Client: The target is a DUF1801 domain-containing protein from Maritalea: MSVVQTLILKIKAKTHLSDIIDQKIGEYQTAHRDVLCQLRALIHQVGANTAGCGQIVEALKWNQISFLTQKPKSGTTIRFDKNSSGTISLYVNCNTSLIERFRHHYPKDFTYIGTREVVLPADLSVVKTELAHMIAMALTYHQNKRNQI

The starting antibody Fv, numbered sequentially along each chain, is: VH: EVQLQESGPSLVKPSQTLSLTCSVTGDSRSFKFWSWIRKFPGNKLEYMGYIFLNGNTYYHPSLKSRISITRDTSKNQHYLQLSSVTTEDTATYYCANWDGDYWGEGTLVTVSA VL: DIVLTQSPATLSVTPGDSVSLSCRASQSIYQVLHWYQQKSHESPRLLIKYASIRASGIPSRFSGSGSGTDFTLSINSVETEDFGMYFCQQDYKGPYTFGGGTKLEIK

Predicted structure:
Amino acid sequence: MSVVQTLILKIKAKTHLSDIIDQKIGEYQTAHRDVLCQLRALIHQVGANTAGCGQIVEALKWNQISFLTQKPKSGTTIRFDKNSSGTISLYVNCNTSLIERFRHHYPKDFTYIGTREVVLPADLSVVKTELAHMIAMALTYHQNKRNQI
Amino acid sequence: EVQLQESGPSLVKPSQTLSLTCSVTGDSRSFKFWSWIRKFPGNKLEYMGYIFLNGNTYYHPSLKSRISITRDTSKNQHYLQLSSVTTEDTATYYCANWDGDYWGEGTLVTVSA
Amino acid sequence: DIVLTQSPATLSVTPGDSVSLSCRASQSIYQVLHWYQQKSHESPRLLIKYASIRASGIPSRFSGSGSGTDFTLSINSVETEDFGMYFCQQDYKGPYTFGGGTKLEIK
Repeated sequence: MSVVQTLILKIKAKTHLSDIIDQKIGEYQTAHRDVLCQLRALIHQVGANTAGCGQIVEALKWNQISFLTQKPKSGTTIRFDKNSSGTISLYVNCNTSLIERFRHHYPKDFTYIGTREVVLPADLSVVKTELAHMIAMALTYHQNKRNQI
Repeated sequence: EVQLQESGPSLVKPSQTLSLTCSVTGDSRSFKFWSWIRKFPGNKLEYMGYIFLNGNTYYHPSLKSRISITRDTSKNQHYLQLSSVTTEDTATYYCANWDGDYWGEGTLVTVSA
Repeated sequence: DIVLTQSPATLSVTPGDSVSLSCRASQSIYQVLHWYQQKSHESPRLLIKYASIRASGIPSRFSGSGSGTDFTLSINSVETEDFGMYFCQQDYKGPYTFGGGTKLEIK
């Protein structure tokens, strides 16, 4: 396999992953698609403006749109999917203290279910600043863990 | 309905401090991120900076030594101060929310001797 | 700094024409690009947010596309009220920047 063929495969692999997320978003109802597109953009925006955040990597985990950090692995995985209430939820790893911290900072802005779920409103504009802060905490969870007690 | 309105002097002398106020009316509780933008003669726009609800600020690096953005949440106002102005600071100044859905009407500030 | 380069600088068209305006970023900004319209003596008006999402109240003849570094604003069947300046803007990474603008004018 030539160097050129290797580069083509790397480009196609990156494009294919991006296409997979676009295709996955396309499987949702129209109202959910707009919310998911906004969340996808917000993840990248917050990551770029948060000190210590690693590179954002998009993936499907358990058939859910997922965002990971690498180089460094600064935070925990964030996932989005529709919920039973007809909106979109944000999910984090249940072994983190993130839901407890979110509830402490924003007790009235969101509904929290268990130790891994934040129910988002249909209109993100009303909570965008709070959501951006929560995303930043998740994306730097491993970097800031020692400083957050 | 939310409305934003800039106020302050229209003429400032070189070396002085430019001070502007953005007043927000309507349901401003949904706006937790307030920005200042200016438009120079010749249609060039510059994002000057913003302030978050928690008081954190961002300033354009070229302005960082001269700019201050502050707020008074009890008055639904936020403020721009730009020190040591020159004629190159002549512009129309706008305040806006983070989403860019709402902009003030803009106020022309001329810096002239 | 992330530079946004808009082309063409001026676009002269007849009402009813369909047009595309280009914005190119100096590095990837993913989908974190917004389009504004500014008519003479008016404040900027948000048209498209996050590359492709129409802002509230914006007619369907406006659409946006692109990701990464290459972005397009399309106006299907230009109306007389559409003439004016169009700016792209990124707030992906500070310093946040605007493009130089495209003037849409009557032919």

Consultant: All structures and outcomes here are predictions, and none has been checked by experiment.

Client: What does L:Asp91Glu do in CDR-L3?

Consultant: Predicted affinity decreases sharply. L:Asp91 hydrogen-bonds to target Gln45 through both backbone and side chain, while the mutant has no reliable pose. Glutamate keeps the charge, so its extra length may be the problem.

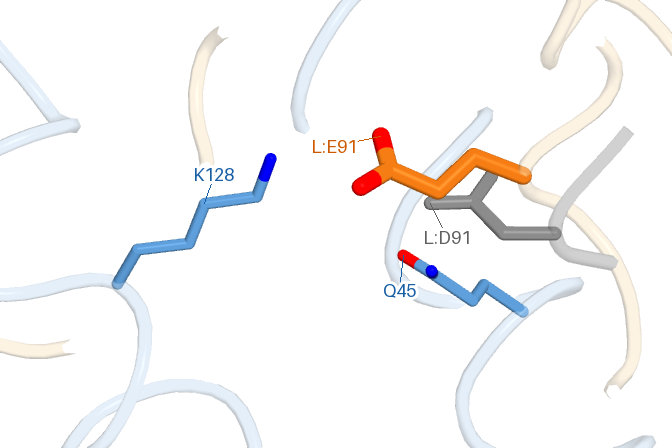
L:Asp91Glu near target Gln45 and Lys128, with the old side chain gray, the new one orange and target residues blue. Each close-up shows one of several predicted models, with close polar atoms joined by dashes; some don't hold up in repeat predictions, and the text doesn't count them.

Client: How about L:Ile53Val/L:Tyr96Arg?

Consultant: The pair underperforms badly in silico. L:Ile53 in CDR-L2 rests against target Gln38, and L:Tyr96 in CDR-L3 has no stable contact. The mutant cannot be placed with confidence, and either the trimmed side chain or the added charge could be responsible.

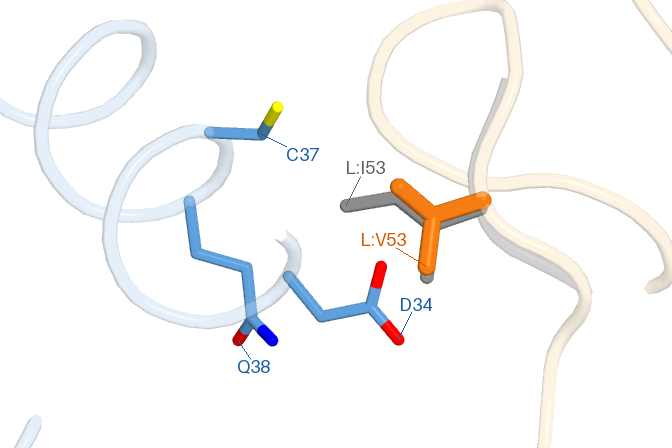
L:Ile53Val, overlaid on the earlier pose, near target Asp34, Cys37 and Gln38.

Client: And L:Lys93Tyr, in CDR-L3?

Consultant: It brings a large decrease in predicted affinity. The lysine only grazes target Ala48 and Asn49, yet tyrosine leaves the binding mode uncertain. Such light contacts do not explain the loss.

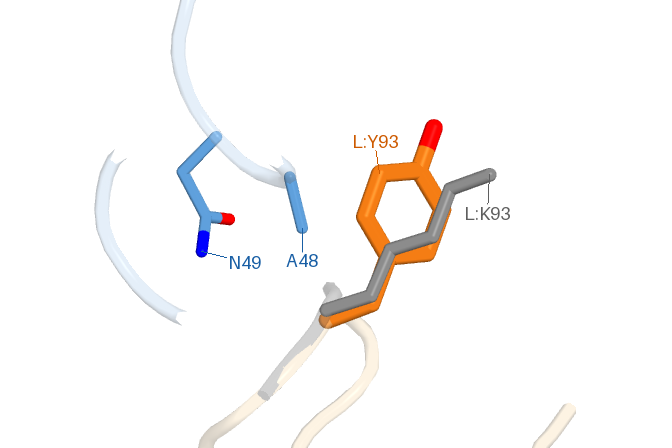
L:Lys93Tyr beside target Ala48 and Asn49.

Client: What happens with L:Val32Asn in CDR-L1?

Consultant: Predicted affinity increases greatly, and this becomes the current lead. Valine lay against target Ala41 and Gln45. Asparagine keeps the Ala41 contact and hydrogen-bonds to that residue's backbone. Two more hydrogen bonds appear, from the L:Gly94 backbone to target Asn49 and from L:Tyr96 to target Gln45. A small amide seems to suit this polar helix face and may help seat CDR-L3.

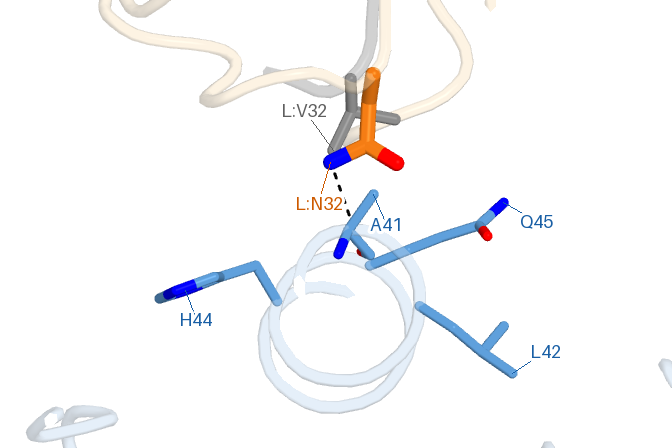
L:Val32Asn with target Ala41, Leu42, His44 and Gln45.

Client: What about H:Ser30Arg/H:Asn54Phe?

Consultant: This mutant outperforms the current lead in silico and replaces it. Neither original residue had a consistent contact. Now H:Arg30 in CDR-H1 brushes target Ser125 and Val126, H:Phe54 in CDR-H2 packs against target His133, and H:Leu53 settles onto target Tyr106 and Thr129. The broader packing plausibly helps, but neither substitution can be credited alone.

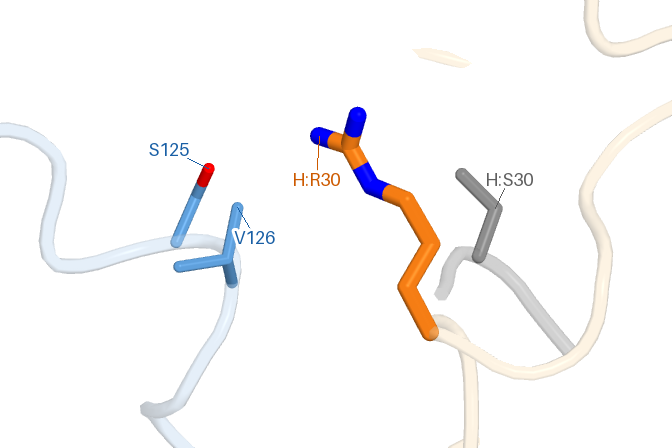
H:Ser30Arg near target Ser125 and Val126, with the old binder overlaid on the new pose.

Client: How does H:Phe52Asn fare in CDR-H2?

Consultant: It underperforms in silico. The ring covered target Thr129, whereas asparagine hydrogen-bonds to the backbone of target Ile149. H:Tyr50 also reaches that residue and H:Leu53 trades target Tyr106 for Glu130, while L:Ile53 loses target Gln38. A bond to the target's very last residue seems poor compensation for the lost packing.

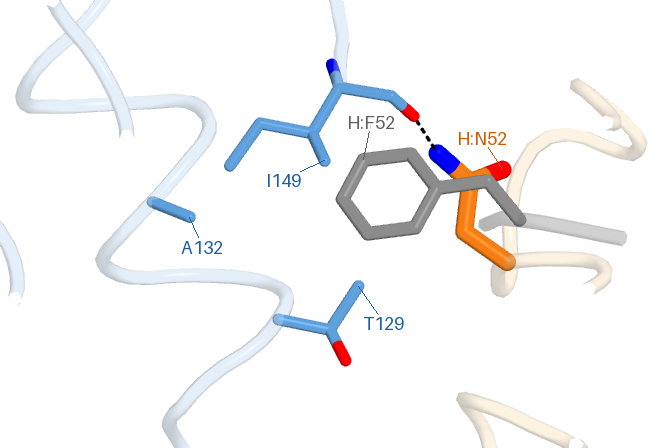
H:Phe52Asn with target Thr129, Ala132 and Ile149.

Client: And L:Tyr92Thr in CDR-L3?

Consultant: Predicted affinity decreases steeply, and no dependable pose emerges. The tyrosine lies across target His44 and Ala48, with its backbone hydrogen-bonded to Asn49. Threonine probably cannot cover the same surface.

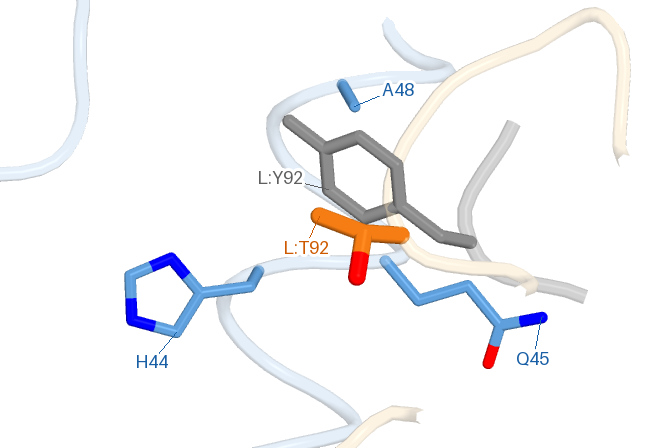
L:Tyr92Thr facing target His44, Gln45 and Ala48.

Client: What comes of L:Gln31Tyr in CDR-L1?

Consultant: It underperforms by a wide margin in silico. Glutamine only skims target Arg40 and Ala41, while tyrosine leans on Arg40 and hydrogen-bonds to target Asp22. Those added contacts leave the decline unexplained.

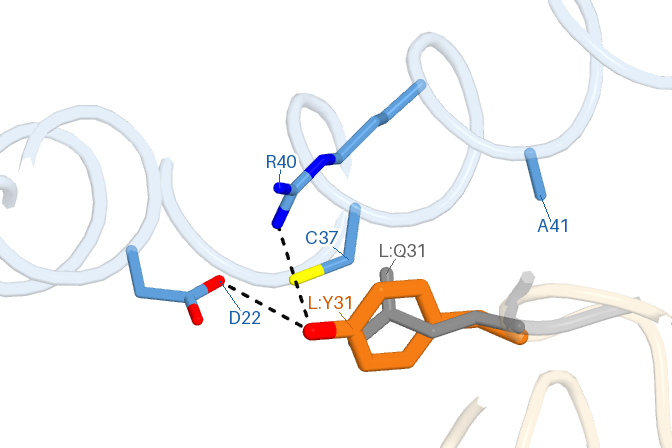
L:Gln31Tyr among target Asp22, Cys37, Arg40 and Ala41.

Client: What about H:Trp98Tyr/L:Gly94Gln?

Consultant: Together they decrease predicted affinity. H:Trp98 in CDR-H3 spans two target helices, touching Leu42, Gln45, Lys128, Thr129 and Ala132; tyrosine offers just a hydrogen bond to Gln45. L:Gln94 in CDR-L3 retains the backbone bond to target Asn49 and adds packing there, but H:Leu53 and H:Phe54 lose their contacts. The smaller ring is a plausible cause, though it is not tested alone.

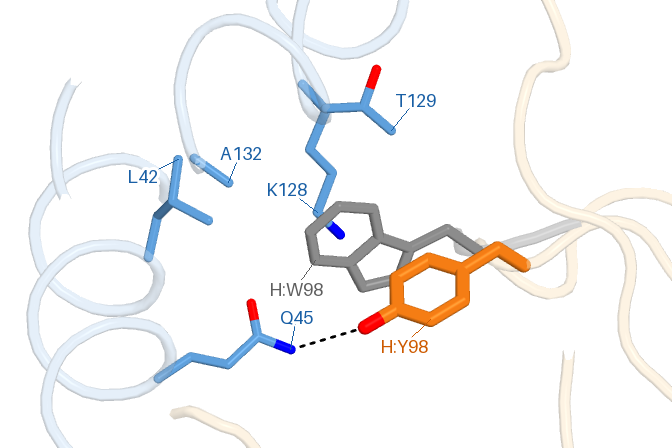
H:Trp98Tyr with target Leu42, Gln45, Lys128, Thr129 and Ala132.

Client: And L:Tyr30Glu/L:Gln31Ile in CDR-L1?

Consultant: In silico, this pair underperforms heavily, with no trustworthy pose. L:Tyr30 rested on target His44, and L:Gln31 lightly touched target Arg40 and Ala41. Losing the ring could matter, as could the branched neighbor.

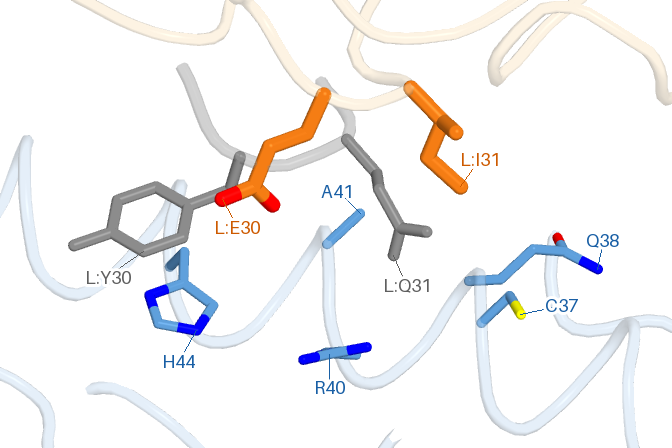
L:Tyr30Glu/L:Gln31Ile near target Arg40, Ala41 and His44.

Client: What does L:Tyr50Leu do in CDR-L2?

Consultant: Predicted affinity decreases markedly. Tyrosine packs against target Gln38 and Ala41 and hydrogen-bonds to Lys128. The mutant finds no convincing pose, perhaps because leucine has neither the flat ring nor the hydroxyl.

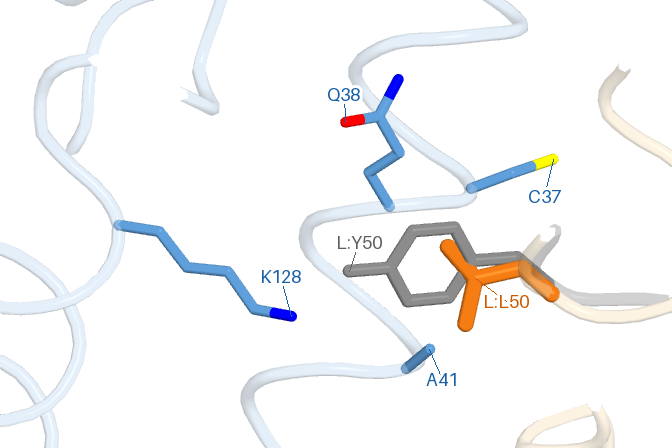
L:Tyr50Leu near target Gln38, Ala41 and Lys128.

Client: How about L:Tyr96Asp in CDR-L3?

Consultant: It strongly underperforms the current lead in silico. The tyrosine's hydrogen bond to target Gln45 disappears, and aspartate, probably too short, makes no lasting contact. H:Phe33 takes over from H:Phe52 on target Thr129, H:Phe54 leaves target His133, and H:Trp98 leaves target Leu42. This suggests the tyrosine also supports the heavy chain's placement.

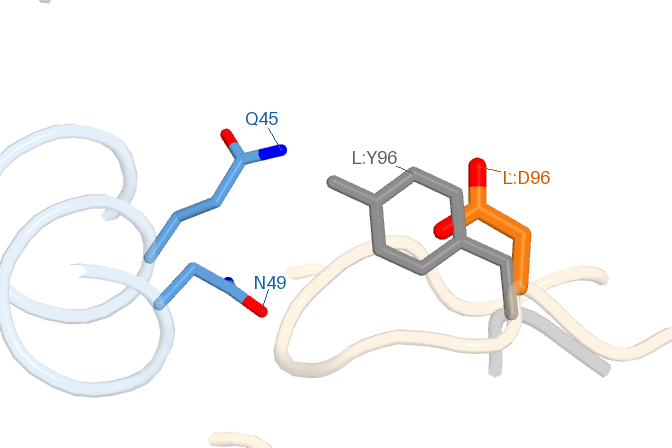
L:Tyr96Asp with target Gln45 and Asn49.

Client: And H:Trp34Leu in CDR-H1?

Consultant: Predicted affinity increases, making this the current lead. Neither side chain has a steady contact with the target, so contacts cannot account for the gain. An indirect effect on loop shape is possible.

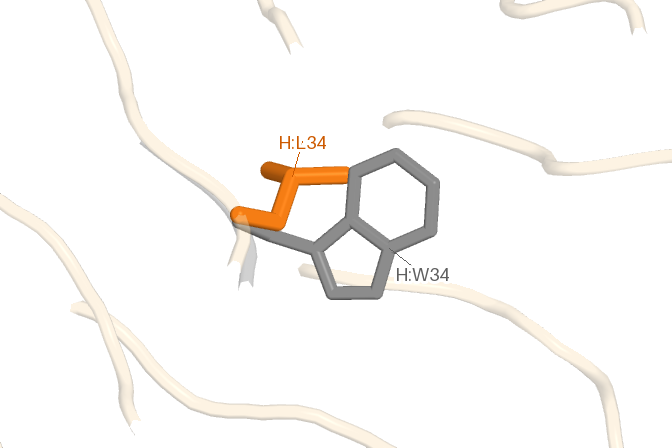
H:Trp34Leu, with no target residue close enough to be drawn.

Client: What happens with L:Ile53Phe/L:Tyr92Arg?

Consultant: The result is a large decrease in predicted affinity. L:Phe53 touches target Asp34 and Gln38, as isoleucine did. L:Arg92 keeps target His44 but loses Ala48 and the backbone bond to Asn49. The binder shifts, and H:Tyr50 bonds to Asn49 instead. The current lead's salt bridges from H:Arg30 to target Asp123 and from H:Lys32 to target Glu130 both break. The changed contacts point toward L:Arg92, but L:Phe53 may contribute.

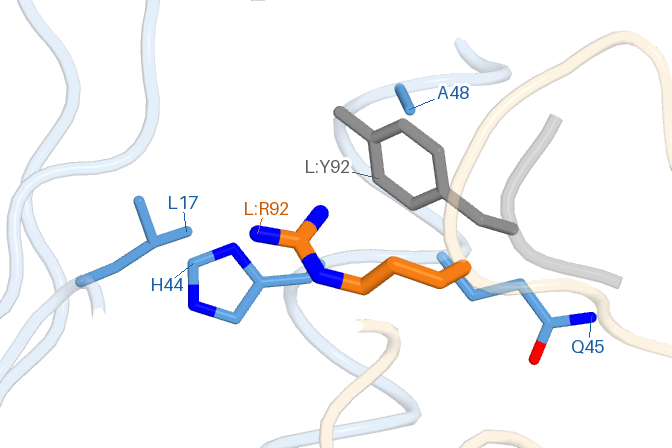
L:Tyr92Arg near target His44, Gln45 and Ala48.

Client: What about L:Tyr50Lys?

Consultant: This mutant underperforms severely in silico. Lysine keeps target Ala41 and hydrogen-bonds to Gln45, but gives up Gln38 and puts a positive charge beside target Lys128, formerly the tyrosine's hydrogen-bond partner. The pose moves, bringing H:Tyr50 and H:Phe52 to target Asn49 and breaking the same two salt bridges. Repulsion may contribute, but neutral leucine also fared poorly, so losing tyrosine is the likely common cause.

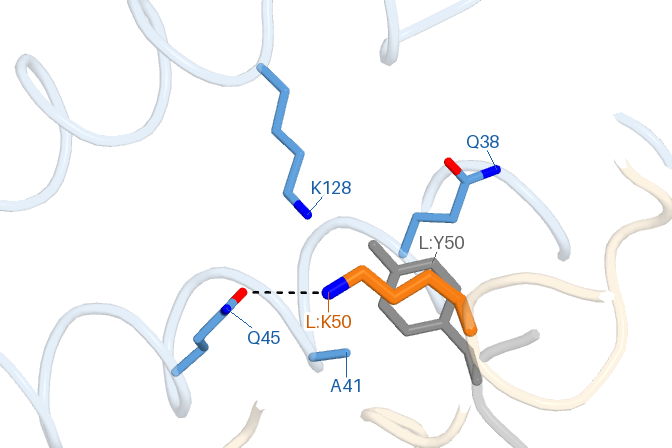
L:Tyr50Lys with target Gln38, Ala41, Gln45 and Lys128.

Client: And L:Asn32Asp/L:Asp91Asn?

Consultant: Predicted affinity decreases drastically, leaving no credible pose. L:Asn32 bonded to the backbone of target Ala41, and the L:Asp91 backbone to target Gln45. Aspartate cannot donate a hydrogen bond as the amide can, which may matter, although the two substitutions cannot be separated.

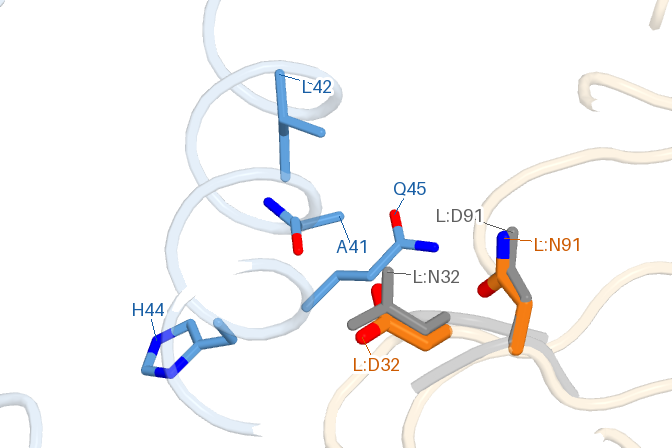
L:Asn32Asp/L:Asp91Asn, overlaid on the earlier pose, near target Ala41, His44 and Gln45.

Client: How does L:Tyr30Asn fare?

Consultant: It underperforms substantially in silico. The ring that lay against target His44 is gone, and the pose becomes uncertain. As with the earlier pair containing glutamate here, a smaller polar side chain seems a poor replacement.

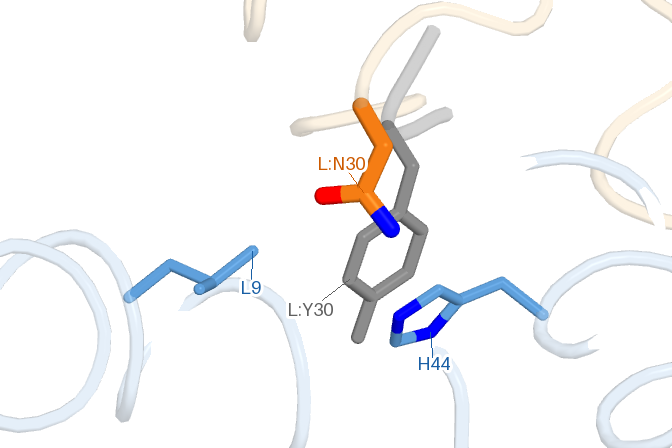
L:Tyr30Asn near target Leu9 and His44.

Client: Which design comes out best overall?

Consultant: The one carrying L:Val32Asn, H:Ser30Arg/H:Asn54Phe and H:Trp34Leu. It far outperforms the start in silico and has a confidently modelled interface.

Its sequence is: VH: EVQLQESGPSLVKPSQTLSLTCSVTGDSRRFKFLSWIRKFPGNKLEYMGYIFLFGNTYYHPSLKSRISITRDTSKNQHYLQLSSVTTEDTATYYCANWDGDYWGEGTLVTVSA VL: DIVLTQSPATLSVTPGDSVSLSCRASQSIYQNLHWYQQKSHESPRLLIKYASIRASGIPSRFSGSGSGTDFTLSINSVETEDFGMYFCQQDYKGPYTFGGGTKLEIK

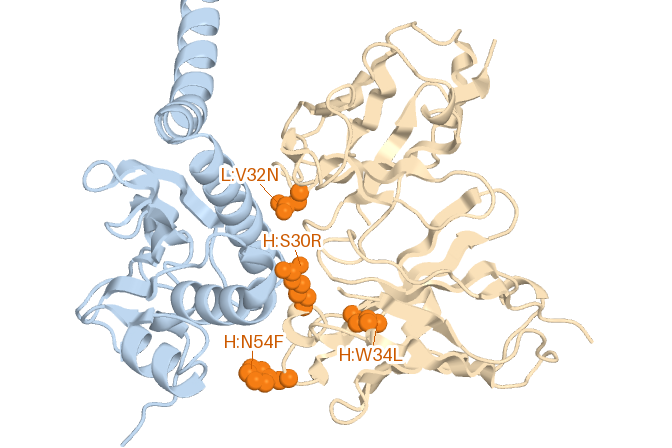
The final complex, with the target pale blue, the binder pale orange and side chains that differ from the start as orange spheres.

Client: What does this target want from a binder?

Consultant: Along the target helix from Asp34 to Asn49, the predictions favor aromatic packing and well-placed hydrogen bonds. L:Tyr30 and L:Tyr92 cover His44, L:Tyr50 covers Gln38 and Ala41, and the small amide of L:Asn32 reaches the Ala41 backbone. L:Asp91 and L:Tyr96 hold Gln45, while the CDR-L3 backbone engages Asn49.

Around the target's second helix, they favor large hydrophobic side chains flanked by complementary charges. H:Trp98 bridges both helices, H:Phe52 and H:Leu53 cover Thr129, and H:Phe54 meets His133. H:Arg30, H:Lys32 and H:Asp99 pair with target Asp123, Glu130 and Lys128, respectively. Away from the target, H:Leu34 is preferred to tryptophan.

The predictions argue against replacing the interface aromatics, lengthening L:Asp91, putting tyrosine at L:31 or L:93, or placing a positive charge beside target Lys128. An extra hydrogen bond seems to help only when the surrounding fit is preserved.